Scientist: The target is an alpha/beta fold hydrolase from Pseudomonas, possibly just one domain of it: MDSALTALKRRFNVEAFELVGHSGGGEVALVLAGMRDDVDQVQTIAGNVDPVFWTKLHKLSPLKAPITPLAYKARLAQIPQRHIVGSNDPVVPPSVAQAYSAQLDGSCVEIVVVDATHNDGYGTLWNRFSTTPLLCKSR

The starting nanobody, numbered sequentially along the chain, is: QVQLQESGGGLVQAGGSLRLSCAASGSVSNIYSMGWYRQAPGKQREFVAISRRYAENYAGSVKGRFTISRDNAKNTVYLQMNSLEPEDTAVYYCNVVPGIDLYWGQGTQVTVSA

Colleague: Every structure and outcome here is computed, and none comes from a binding measurement.

Scientist: What does R53Y/Y54H/Y58F, all in the nanobody's CDR2, do in the first round?

Colleague: Predicted binding is weaker than for the starting design, which stays the reference. R53 formed a salt bridge with the target's D37, Y54 lay against its D37 and D38, and Y58 grazed its C136. Tyrosine cannot replace arginine's charge, but the variant has no reliable pose, so the cause is uncertain.

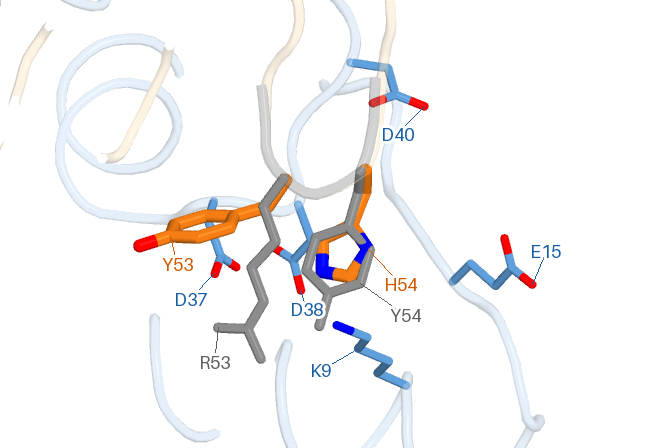
Y54H and R53Y, old side chains in gray and new in orange, with the target's K9, E15, D37, D38 and D40 in blue. Only one of the repeated predictions is pictured each time, with dashes for its possible hydrogen bonds; some don't hold up in repeat predictions, and the text doesn't count them.

Scientist: And V28T/Y32F in CDR1, with I50V in CDR2?

Colleague: That is predicted to bind better and becomes the reference. F32 rests on the target's D37 and R75 as tyrosine did, so the hydroxyl seems dispensable. V50 still meets the target's Q78, and position 28 has no lasting contact either way. These contacts don't reveal which mutation helps.

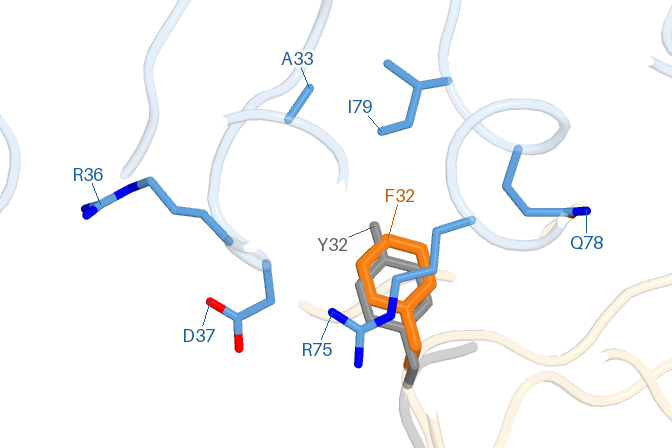
Y32F with the target's R36, D37, R75, Q78 and I79.

Scientist: What about R53K/Y54H, plus N95L in CDR3?

Colleague: Computed binding goes down. K53 preserves the salt bridge to the target's D37, but the smaller H54 loses its packing on that residue while keeping E15 and D38. L95, like asparagine, only brushes the target's Q78. The nanobody's framework Y37 also shifts its contacts, so no single cause stands out.

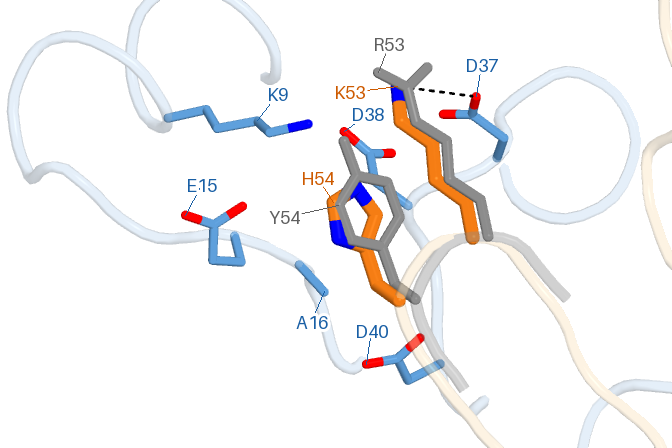
Y54H and R53K with the target's E15, A16, D37 and D38.

Scientist: Suppose R53K comes with E56T, also in CDR2.

Colleague: The pair scores above the reference and replaces it. The contacts don't explain why: K53 hardly reaches the target's D37, giving up arginine's salt bridge, and neither residue at 56 makes steady contact. Removing a glutamate might ease repulsion from the target's acidic D37, D38 and D40, but that is conjecture.

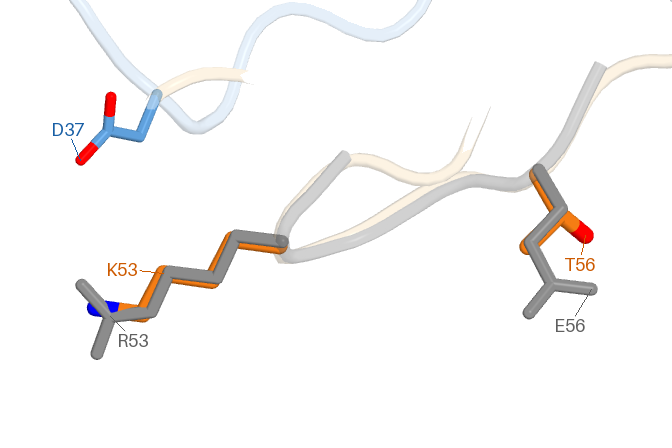
R53K and E56T with the target's D37.

Scientist: How does F32W fare with V97Q/I100W in CDR3?

Colleague: Predicted binding is much weaker. In the reference, F32 sits against the target's R75 and Q78, V97 against its A74, and I100 against its Y72 and R75. Bulky tryptophans and a polar glutamine may fit these spots poorly, though no dependable pose emerges to show it.

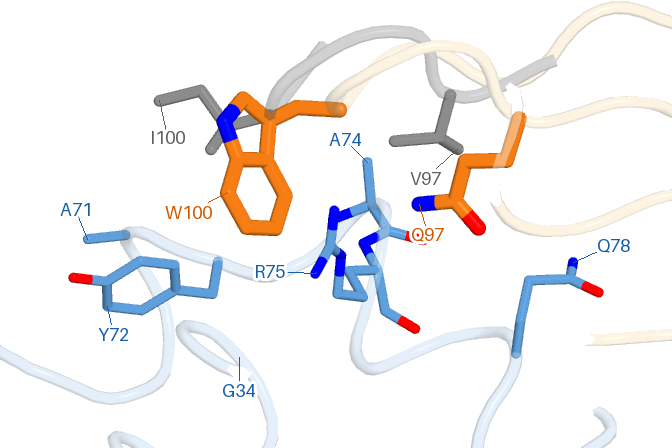
I100W and V97Q with the target's Y72, A74, R75 and Q78.

Scientist: And V97N/I100Q in that loop?

Colleague: It is predicted to bind worse. Q100 still lies on the target's Y72 and R75, but N97 only skims the A74 that valine packed against. An alanine methyl offers an amide no hydrogen-bond partner, so this patch probably prefers nonpolar company.

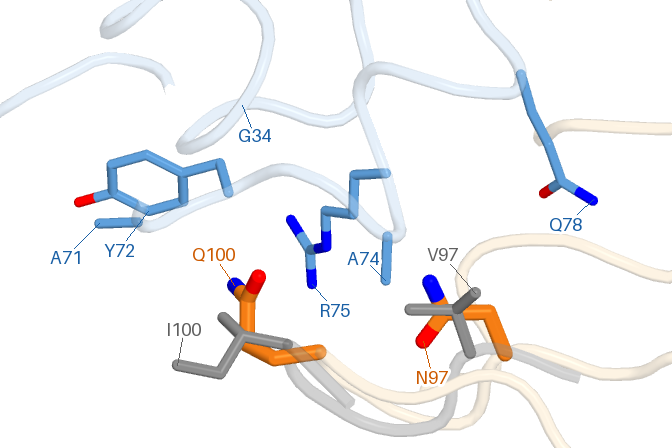
I100Q and V97N with the target's Y72, A74, R75 and Q78.

Scientist: What happens with G99A/L102F, again in CDR3?

Colleague: Computed binding drops sharply, and the pose becomes unreliable. G99 hydrogen-bonded through its backbone to the target's R75, while L102 lightly touched its A74 and Q78. Glycine allows backbone angles that alanine resists, so the loop may be distorted, or the phenylalanine may crowd it.

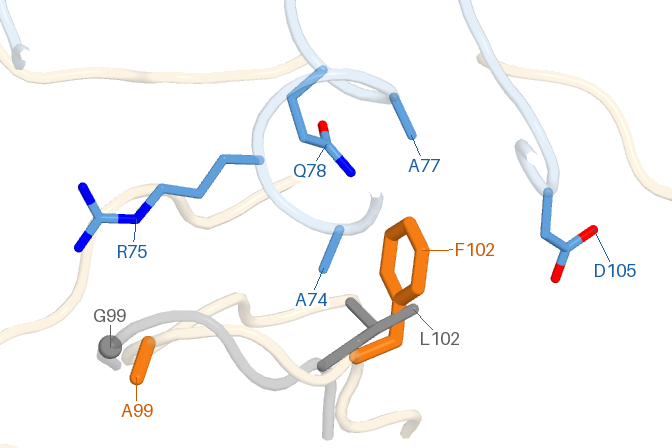
L102F and G99A with the target's A74, R75, A77, Q78 and D105.

Scientist: Back in CDR2, what does V50I/A55S do?

Colleague: It scores below the reference. I50 presses on the target's Q78, which valine now just grazes, and S55 stays as marginal to the target's D40 as alanine was. However, F32 loses its packing on Q78, and the nanobody's Y37 and N57 lose hydrogen bonds to the target's backbone. The extra bulk may displace useful neighbours.

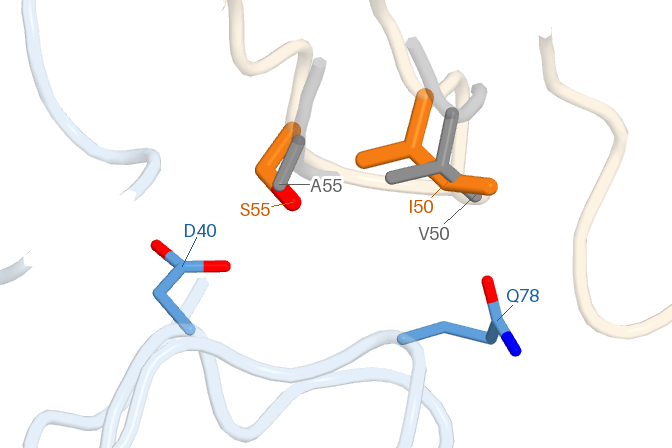
V50I and A55S with the target's D40 and Q78.

Scientist: And Y54H with I100M?

Colleague: Predicted binding is about the same, and the reference stays. Y54 hydrogen-bonded to the target's K9 and lay over its E15, D37 and D38. H54 instead bonds to the backbone of E15 and packs on E15, A16 and D38. Methionine covers the target's Y72 and R75 as isoleucine did. Both may be fair substitutes, or their effects may cancel.

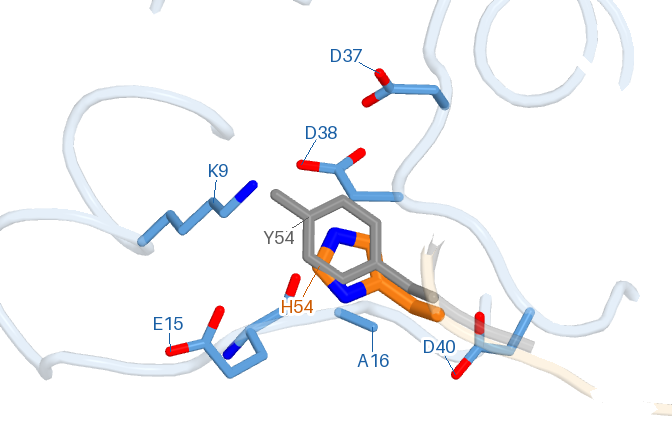
Y54H with the target's K9, E15, A16, D37 and D38.

Scientist: Next is F32N/V50I/I100L, which changes each CDR.

Colleague: That variant is predicted to bind far worse, with no trustworthy pose. Positions 50 and 100, by the target's Q78 and Y72, remain aliphatic. The most drastic change is at 32, where a small amide replaces the ring lying on the target's R75 and Q78, making it a plausible but unproven cause.

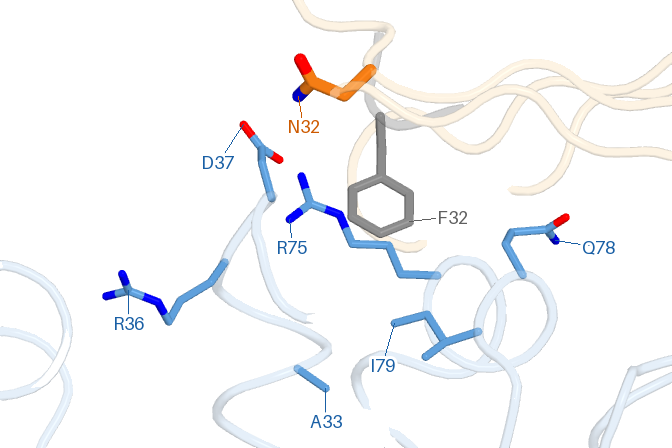
F32N, overlaid on the earlier design's pose, with the target's D37, R75, Q78 and I79.

Scientist: What about Y54K/N95Q?

Colleague: Computed binding falls a long way. Lysine at 54 puts a positive charge near the target's K9, where tyrosine made a hydrogen bond, and retains packing only on D38. Repulsion and lost ring contact probably outweigh the hydrogen bond that Q95 gains with the target's Q78.

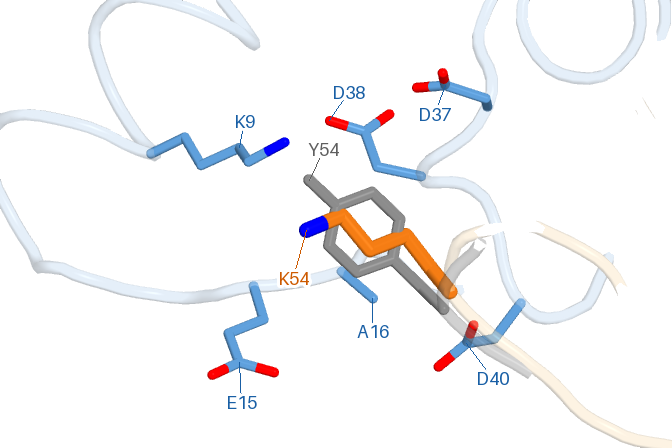
Y54K with the target's K9, E15, D37 and D38.

Scientist: How does I100F/L102Q in CDR3 compare?

Colleague: Predicted binding is stronger, and this becomes the reference. F100 lies on the target's Y72 and R75, where a ring may suit the aromatic and flat guanidinium groups better than isoleucine. Q102 settles against the target's A74, which leucine hardly reached, and framework F47 gains a backbone hydrogen bond with the target's G106. Either mutation could be responsible.

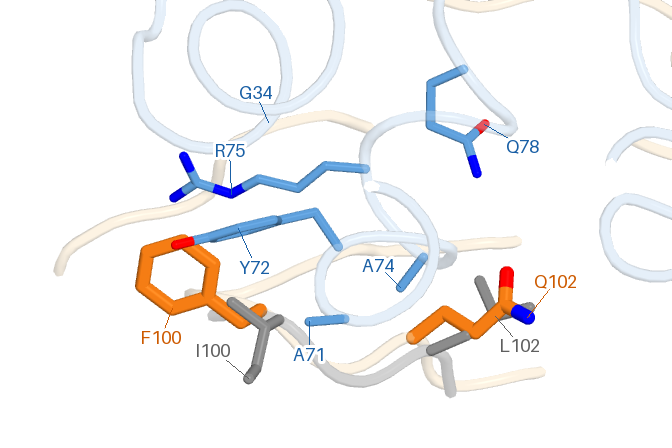
I100F and L102Q with the target's Y72, A74, R75 and Q78.

Scientist: And F32Q/N95W?

Colleague: It scores far below the reference and has no convincing pose. F32 was nestled among the target's D37, R75, Q78 and I79, and a flexible amide is unlikely to fill that space as well. Tryptophan may also be too large at 95, where asparagine only brushed the target's Q78.

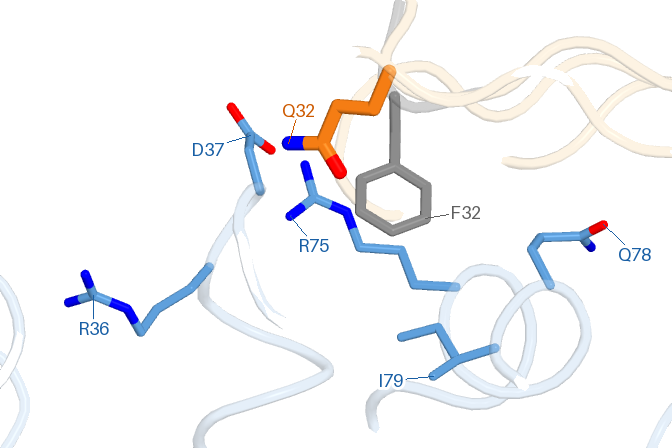
F32Q, overlaid on the earlier design's pose, with the target's D37, R75, Q78 and I79.

Scientist: What if F32Y is paired with N57S in CDR2?

Colleague: The pair is predicted to bind worse. Y32 keeps the target's D37 and R75 but no longer packs on its Q78 or I79. N57 lay against the target's P80 and C136 and hydrogen-bonded to the C136 backbone, whereas the shorter serine makes only glancing contact. Both losses could matter.

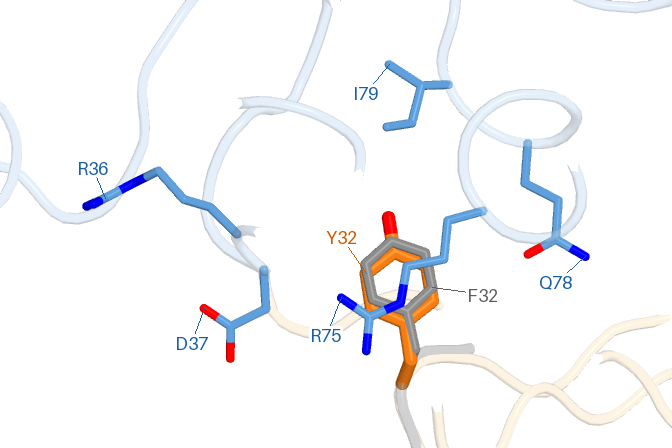
F32Y with the target's D37, R75, Q78 and I79.

Scientist: What does F32L/Y54F/Y58V give?

Colleague: Much weaker predicted binding, without a reliable pose. Leucine removes the flat ring beside the target's R75, and F54 lacks the hydroxyl that bonded to its K9. Y58 held the target's C136 backbone to backbone, which valine could in principle still do. The individual effects can't be separated.

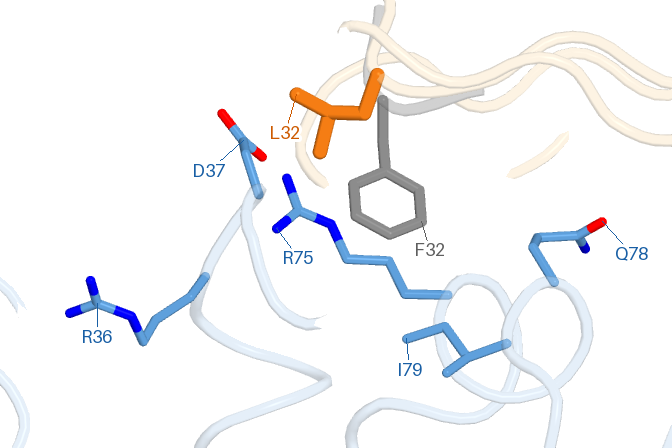
F32L, overlaid on the earlier design's pose, with the target's D37, R75, Q78 and I79.

Scientist: And Y58P/N95K/F100Y?

Colleague: Computed binding goes down steeply, and the pose shifts. Proline constrains the chain and has no amide hydrogen, which may explain why position 58 loses its backbone bond to the target's C136. The bond between F47 and the target's G106 goes too. Y100 still covers the target's Y72 and R75, and K95 remains at the fringe of its Q78.

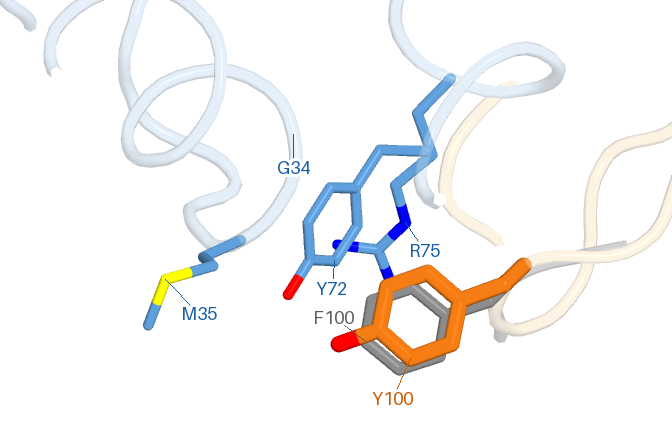
F100Y with the target's G34, M35, Y72 and R75.

Scientist: Which design comes out best overall?

Colleague: The one carrying V28T/Y32F/I50V/R53K/E56T/I100F/L102Q. It is predicted to bind far better than the start, with a confidently modelled interface: QVQLQESGGGLVQAGGSLRLSCAASGSTSNIFSMGWYRQAPGKQREFVAVSRKYATNYAGSVKGRFTISRDNAKNTVYLQMNSLEPEDTAVYYCNVVPGFDQYWGQGTQVTVSA

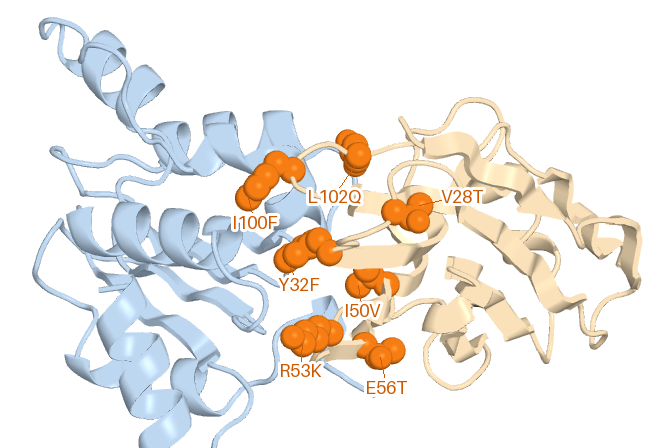
The whole final complex, with the target in pale blue, the nanobody in pale orange and side chains that differ from the start as orange spheres.

Scientist: So what does this target want from a binder?

Colleague: The predictions favor plain aromatic rings around the target's R75: F32, which also meets its D37, Q78 and I79, and F100, which also meets its Y72. Nearby, they favor a small nonpolar V97 against the target's A74, with Q102 alongside, and glycine at 99 for the backbone bond to R75.

In CDR2, they favor a ring that can hydrogen-bond at 54, near the target's K9 and E15. R52 bonds to the backbone of the target's V39, D40 and Q78, while N57 and Y58 hold its C136. The framework joins in, with Y37 on the target's Q78, F47 on its G106, C108 and C136, and K63 on its S138 and R139. The salt bridge from position 53 appears optional.

They argue against positive charge at 54, proline at 58, polar residues at 97, and replacing F32 or N95. Because the mutations always came in groups, each single-position preference remains an inference.